# Side-chain swaps in a minibinder against a Chryseobacterium PPC domain-containing protein

The target is a PPC domain-containing protein from Chryseobacterium.

Target sequence: MNVSFFEGDLWTARKIENTYVVRLKNLTNMMDGLTDFALNQKINHGKIKGIGTLAEVTLSFFNPSIMKNFNIKFEEKISFSDIFGTVSELDGTPKFHLETTLKRENYTTLAGHLLDARIIGINEFFFYPLETEIIQFKSEMFGFN

Starting binder sequence: SRIVVEVPRDAIDDDDDDDNEVNFVQSITAAVLPLIGVPGDDPPVDVRVRVDDGDNLVITIIL

Structure prediction before any mutation:
């Protein structure tokens, strides 16, 4: 089993086979840390799963009555959160599409599209990069990209 | 505990009627309160509204 270690200004990471386990440093802006990591390891496409304690969580909701999104920022500590989604590349910049389920201290839960948060304490993010050869094979088989 | 809602101001009627903005804020607040666990009828919350130096209405709900 091959394990490699990497460190950036905002994160530490282990690569175990083809999976990364990333920990963002305390008080880091979550999206800054994840973006820096993806750029550092040249991750263009993949799946992401995470868990941790967050603060200043911002969710986005679509309101069909006004046909616009609105953002809700929780200026509170969220003791637990589950995060999942994807990373892709747009013009050399990683783009994340993240969903979360917030487990608030009042025992209520709220799921939504996650825009950003601040890391406060324990966290782990798992990156599952997509293999280029598998993607190319499927594209050639179906005749499109 | 503070909950901050940002809504693009261009979601309001272009007539710039102050009554339309008040009604809009009330509608958005009513939609948000259940999401953050506040009962929908006449809860004792403090709601403050400002317009930032951009295109957003900023609604602060203080619990």
């Amino acid at each position: 089993m091959n394990v490699s270690f990497f460190e950036g200004d905002l994160w530490t990471a282990r690569k175990i086979e083809n999976t990364y386990v990333v920990r963002l440093k305390n008080l880091t802006n979550m999206m800054d840390g994840l973006t820096d990591f993806a750029l550092n390891q040249k991750i263009n496409h993949g799946k992401i799963k995470g868990i941790g304690t967050l603060a200043e969580v911002t969710l986005s909701f679509f309101n069909p009555s006004i046909m616009k999104n609105f953002n809700i920022k929780f200026e509170e500590k969220i003791s637990f959160s589950d995060i999942f989604g994807t990373v892709s590349e747009l013009d050399g910049t990683p783009k994340f599409h993240l969903e979360t389920t917030l487990k608030r201290e009042n025992y209520t839960t709220l799921a939504g599209h996650l825009l950003d948060a601040r890391i406060i304490g324990i966290n782990e993010f798992f990156f599952y990069p997509l293999e280029t050869e598998i993607i190319q094979f499927k594209s050639e088989m179906f005749g499109f990209n | 505990s503070r909950i901050v809602v940002e809504v693009p101001r261009d979601a309001i009627d272009d007539d710039d009627d102050d009554d339309n903005e008040v009604n809009f804020v009330q509608s958005i607040t009513a939609a948000v309160l259940p999401l953050i666990g506040v009962p929908g009828d006449d809860p004792p919350v403090d709601v403050r509204v400002r317009v930032d130096d951009g295109d957003n209405l900023v609604i602060t709900i203080i619990l």

All structures and effects described here come from computation, and none has been measured in an experiment.

## The first strand and its neighbours

The first step makes two swaps in the binder, I3L in the first strand and T29V in the helix, and predicted affinity is lower than for the starting design. Leu3 rests against target Phe74 as isoleucine did, while position 29 has no lasting contact in either form. Binder Val5 gains packing with target Ile72, but binder Ser1 loses its hydrogen bond to target Glu76. That loss may contribute, though neither swap can be singled out, and both are discarded.

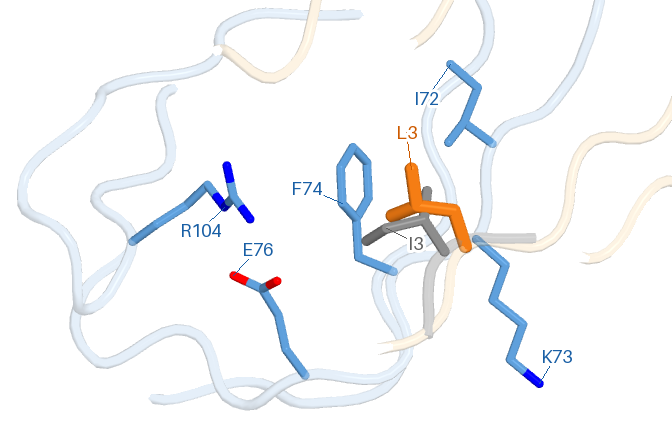
The I3L swap near target Ile72, Phe74 and Glu76, with the old side chain in gray, the new one in orange and target residues in blue. These views use one predicted model apiece and draw its polar contacts as dashes; the text follows the consensus of the predictions, so the two can differ.

R2H in the strand, paired with I28Y in the helix, is computed to be strongly unfavorable. In the starting design, binder Arg2 holds target Glu75 through a backbone hydrogen bond, packing and a salt bridge, while binder Ile28 only grazes target Ile66. The variant cannot be placed reliably on the target. Histidine is shorter than arginine and mostly neutral, so it probably cannot keep the salt bridge, although the tyrosine may also matter.

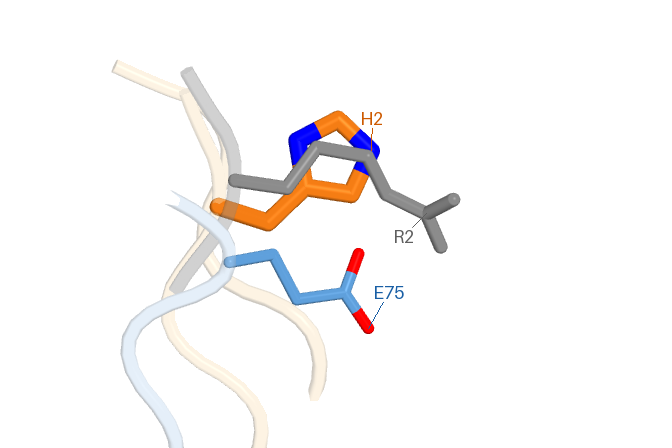
R2H beside target Glu75, with the variant overlaid on the earlier pose.

With S1G, E6D and P8S, all in the first strand, the binder is predicted to bind worse. Asp6 preserves the backbone hydrogen bond to target Asn71. Gly1, however, merely brushes target Glu76, to which serine was hydrogen bonded, and Ser8 gives up proline's faint contact with target Asn69. Adding glycine and removing proline may also loosen the strand.

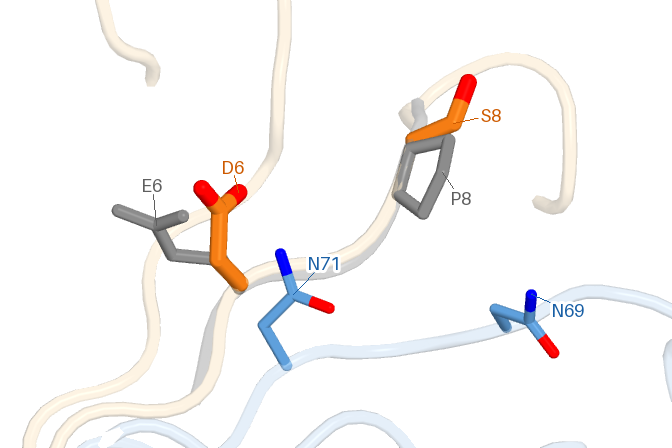
E6D and P8S with target Asn69 and Asn71.

The next step combines V4Q, V5K and P8G along the same strand, and predicted affinity is much lower. Binder Val4 originally pairs its backbone with target Lys73 and leans on target Glu75, while binder Val5 lightly meets target Phe70 and Asn71. No dependable bound structure emerges for the variant. Plausibly, trading strand-favoring valines for polar residues weakens the pairing and brings a charge close to a hydrophobic surface.

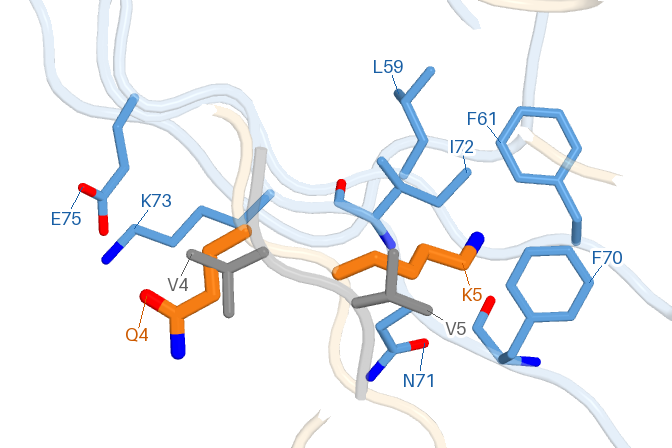
V4Q and V5K overlaid on the earlier pose, near target Phe70, Ile72, Lys73 and Glu75.

## The helix and the hydrophobic face

Tyrosines enter at the binder's N-terminus, in the helix and in the following loop through S1Y, F24Y and G37Y. The result is predicted to bind far worse. Beforehand, Ser1 hydrogen bonds to target Glu76, Phe24 lies against target Ile66, and Gly37 just reaches target Arg104. Afterwards the binder's placement is uncertain, so crowding where two small residues stood is only a possible explanation.

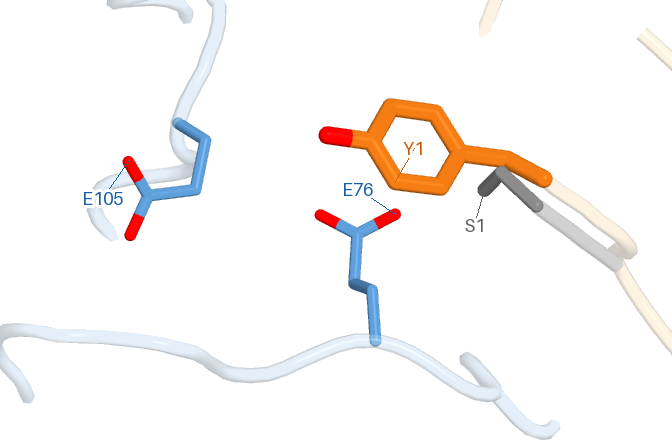
S1Y with target Glu76 and Glu105.

Combining I3L in the strand with I28G and I36F in the helix is computed to be highly unfavorable. Binder Ile3 and Ile36 both sit against target Phe74 at the start, and the backbone of Ile36 hydrogen bonds to target Arg104. The variant has no trustworthy docking arrangement. Glycine may destabilize the helix, and a phenyl ring may not fit the space that Ile36 fills.

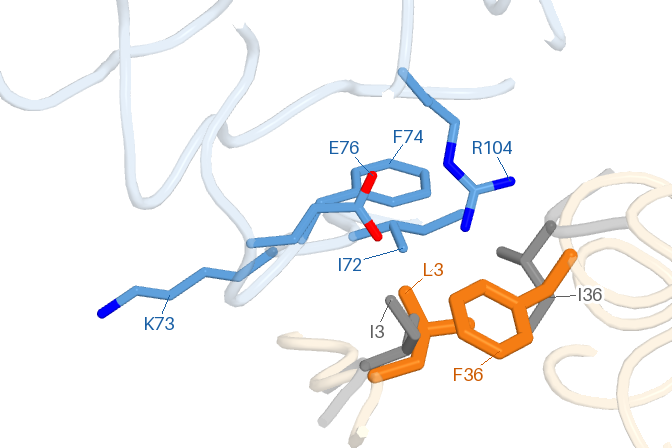
I36F and I3L around target Ile72, Phe74 and Arg104.

Another step joins I3D in the strand to F24W and V32I in the helix, giving much lower predicted affinity. All the replaced residues make nonpolar contacts: Ile3 with target Phe74, Phe24 with target Ile66, and Val32 with target Phe70 and Ile72. The new complex is too uncertain to inspect. Burying aspartate beside an aromatic ring is a likely cost, though the larger helix residues could add to it.

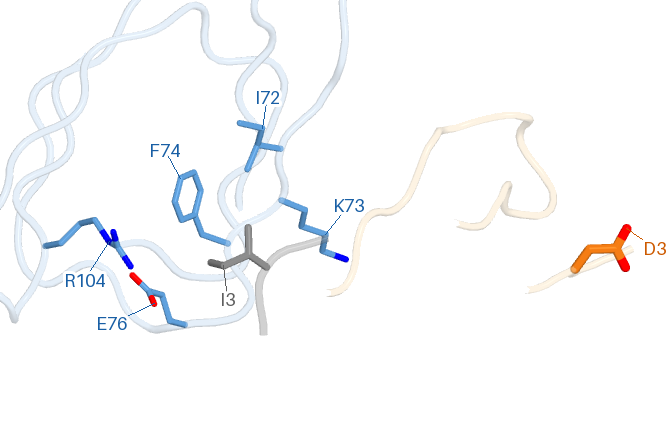
I3D superimposed on the earlier pose, near target Ile72, Phe74 and Glu76.

When V5N in the strand and D10I in the adjoining loop accompany V32I in the helix, the binder is predicted to bind far worse, and its position is left unresolved. Isoleucine cannot form the salt bridge that binder Asp10 makes with target Lys68, and Asn5 would put a polar group near target Phe70. V32I recurs from the preceding step, but its own effect is never isolated.

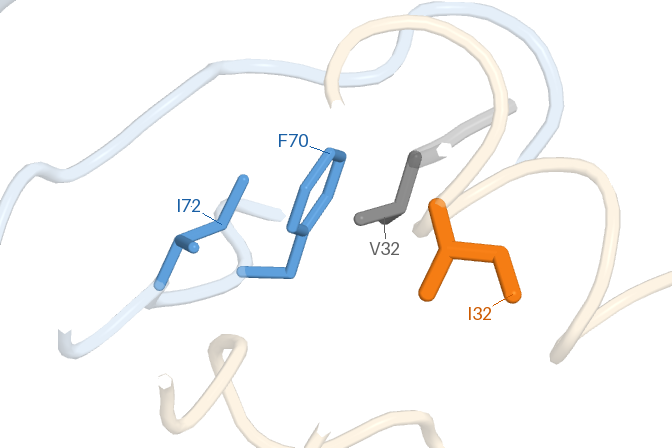
V32I laid onto the earlier pose beside target Phe70 and Ile72.

The pairing of E6T in the strand with I36V at the end of the helix is computed to be unfavorable. Thr6 keeps the backbone bond to target Asn71, and Val36 retains both the packing with target Phe74 and the backbone bond to target Arg104. The contacts do not explain the decline, although the smaller valine may fill its space less completely.

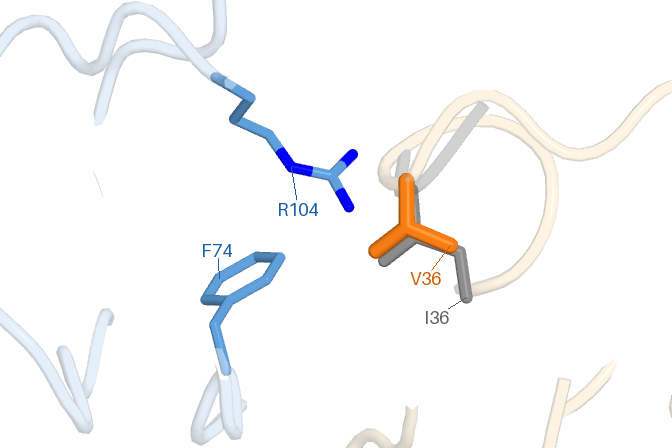
I36V with target Phe74 and Arg104.

After V7T in the strand and V32G in the helix, predicted affinity is lower. Both binder valines originally press against target Phe70, and Val32 also reaches target Ile72. The variant yields no reliable bound geometry, but making one side chain polar and removing the other would be expected to leave this hydrophobic patch less well covered.

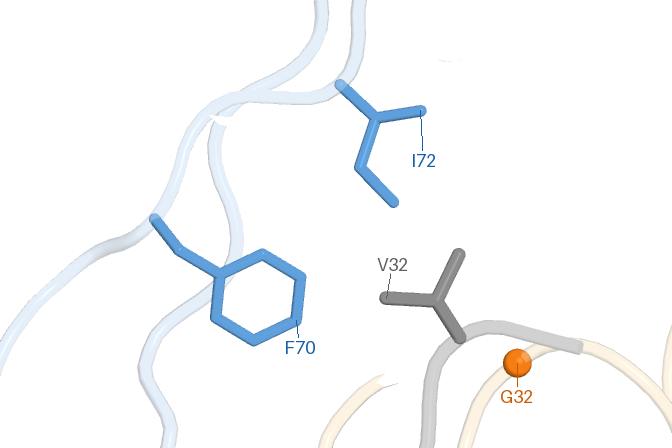
V32G near target Phe70 and Ile72, with the variant placed on the earlier pose.

## The strand, loop and helix around target Lys68 and Phe70

A design carrying E6I in the strand and D10Q in the loop is predicted to bind worse. The backbone bond from position 6 to target Asn71 survives, but neutral Gln10 has no persistent contact, whereas aspartate formed a salt bridge with target Lys68. The missing charge pair is the likeliest cause. The starting sequence remains the best design so far.

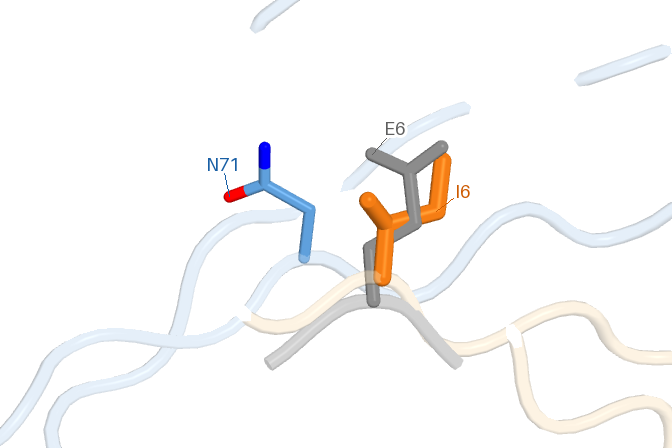
E6I beside target Asn71.

The following step brings together I3L in the first strand, I28F in the helix and D55N in the third strand, and predicted affinity is higher. Phe28 lies against target Phe70, whereas isoleucine only skimmed target Ile66, and Leu3 reaches target Ile72 as well as Phe74. Position 55 has no stable contact before or after.

Elsewhere, binder Val5 gains packing with target Ile72, as does binder Ile36 with target Leu110. The binder loses Ser1's hydrogen bond to target Glu76, Val4's packing with target Glu75 and Phe24's with target Ile66. Broader cover of the hydrophobic face seems to outweigh these losses. Since I3L also appears in two rejected variants, Phe28 is an appealing explanation, but an unproven one. All three swaps are carried forward.

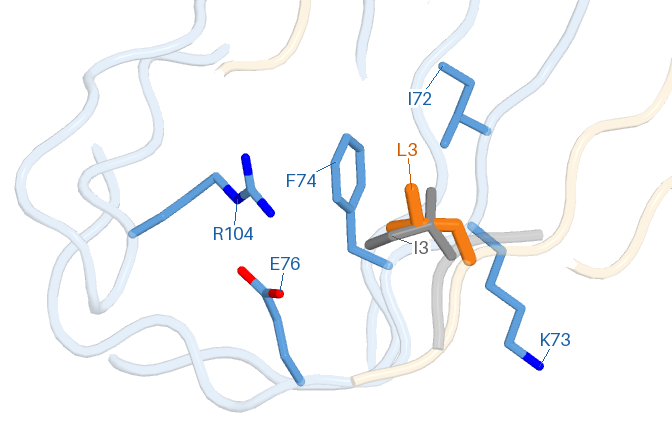
I3L among target Ile72, Phe74 and Arg104.

Applied to this new background, R2N and L3M in the strand with F28I in the helix are computed to be strongly unfavorable. No credible placement is found for the variant. Asparagine lacks the charge that binder Arg2 offers target Glu75, and Ile28 lacks the ring that met target Phe70. Either loss could matter, as could a more flexible methionine against target Ile72 and Phe74.

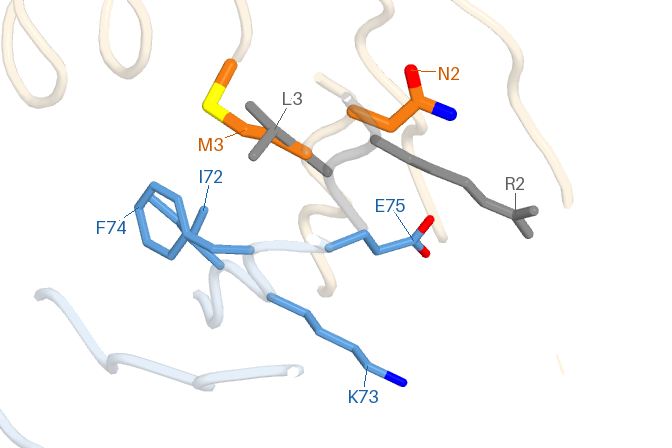
L3M and R2N with target Ile72, Phe74 and Glu75.

The strand swaps E6K and P8M give a much lower predicted affinity. In the best design so far, binder Glu6 hydrogen bonds to target Asn71 beyond their backbone pairing, and binder Pro8 lightly contacts target Lys68 and Asn69. The variant's binding mode is uncertain. Reversing a charge near the target's lysines, or losing proline's rigidity, might be responsible.

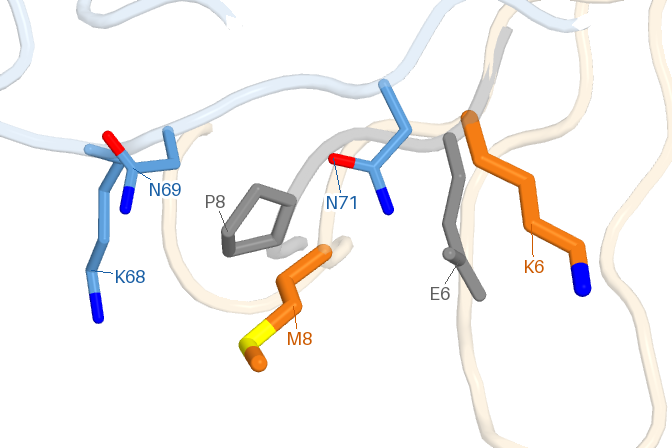
E6K and P8M near target Lys68, Asn69 and Asn71.

With V4I in the strand and A11R in the loop, the design is predicted to bind worse. Ile4 maintains the backbone bond to target Lys73, but Arg11 finds no lasting partner where alanine nestled against target Ile66. A long, charged side chain appears less suited to this nonpolar spot, though V4I may share responsibility.

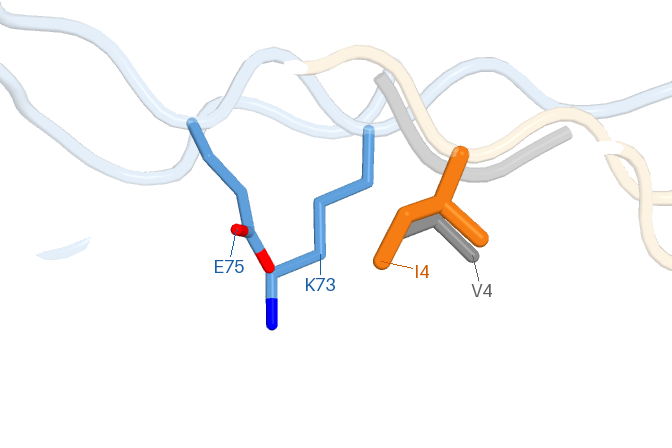
V4I with target Lys73 and Glu75.

The next step pairs E6T in the strand with A31Y in the helix and is computed to be strongly favorable. Binder Ala31 had no sustained contact, whereas Tyr31 packs against target Asn63 and Phe70, a polar and aromatic pair that suits a ring bearing a hydroxyl. Thr6 keeps the backbone bond to target Asn71 but loses glutamate's additional hydrogen bond.

Nearby, binder Leu35 gains packing with target Phe70 as binder Val32 loses it, and binder Val5 no longer rests on target Ile72. The tyrosine is the more plausible source of the gain, since E6T adds no contact and was earlier part of an unfavorable pair, but neither is tested alone. Both swaps are kept.

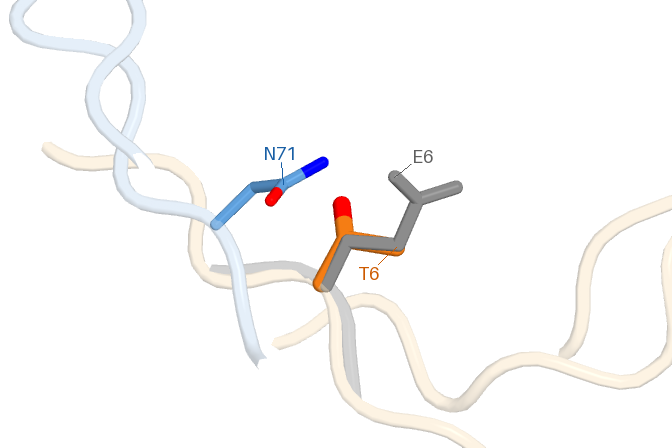
E6T beside target Asn71.

## The periphery and the charged contacts

D13P in the loop, together with N20A and P34R in the helix, gives higher predicted affinity. None of these positions contacts the target consistently before or after, and the only gain is packing between binder Val32 and target Ile72. The effect may be indirect: proline can stiffen a loop, while alanine and arginine suit a helix better than asparagine and proline. All three swaps join the best design so far.

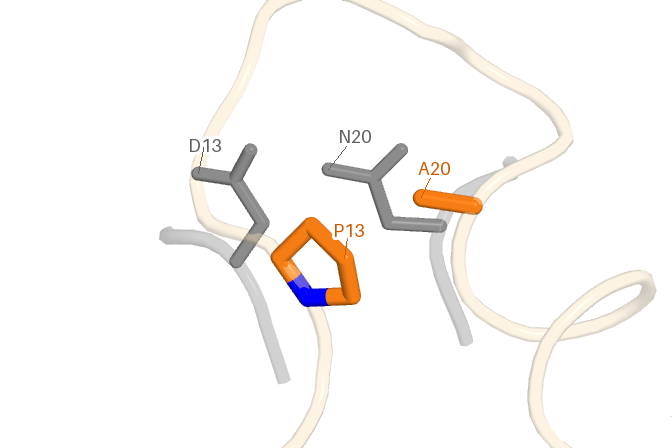
D13P and N20A, with no target residue near enough to be drawn.

With R2K in the strand, D10R in the loop and I36A in the helix, the binder is predicted to bind far worse. It sits differently on the target, and none of the new residues holds a contact. Gone are Arg2's interactions with target Glu75, Asp10's salt bridge to target Lys68, and Ile36's contacts with target Phe74, Leu110 and Arg104. In the earlier arrangement, Arg10 would probably repel target Lys68 and Ala36 would leave a gap, which may explain the shift. These swaps are discarded.

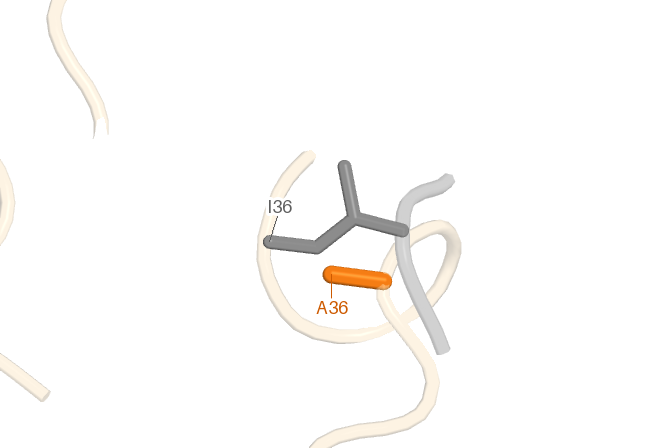
I36A with the old binder overlaid on the new pose and no target residue close enough to draw.

## The resulting interface

The best design overall carries I3L, E6T, D13P, N20A, I28F, A31Y, P34R and D55N. Its predicted affinity is much higher than that of the starting design, and its interface is modelled with confidence.

Final binder sequence: SRLVVTVPRDAIPDDDDDDAEVNFVQSFTAYVLRLIGVPGDDPPVDVRVRVDDGNNLVITIIL

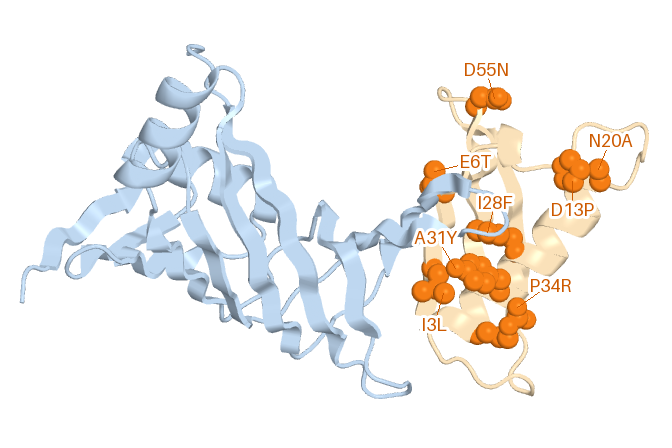
The whole final complex, with the target in pale blue, the binder in pale orange and side chains that differ from the start as orange spheres.

The predictions favor a binder whose first strand pairs with the target, using the backbone at positions 2, 4 and 6 to meet target Glu75, Lys73 and Asn71. Complementary charges flank this pairing, with binder Arg2 facing target Glu75 and binder Asp10 facing target Lys68. Compact residues complete the edges: binder Ser1 hydrogen bonds to target Glu76, Pro8 rests on target Lys68, and Ala11 on target Ile66.

They also favor broad nonpolar cover of the target's hydrophobic face. Aromatic residues at binder positions 28 and 31 join Val7 and Leu35 around target Phe70, and reach target Ile66 and Asn63, respectively. Aliphatic side chains suit the remainder, with binder Leu3 and Ile36 on target Phe74, Val32 on target Ile72, Leu35 on target Phe61, Ile36 on target Leu110 and Val38 on target Tyr107. Away from the interface, helix-forming residues within the helix appear helpful.

Because every step changes several residues, preferences at single positions remain inferences. With that limit, the predictions argue against removing either salt bridge, placing polar or charged residues at binder positions 3, 5 and 7, introducing glycine into the strand or helix, putting bulky residues at positions 1, 11 and 37, or replacing Ile36 with a smaller or an aromatic side chain.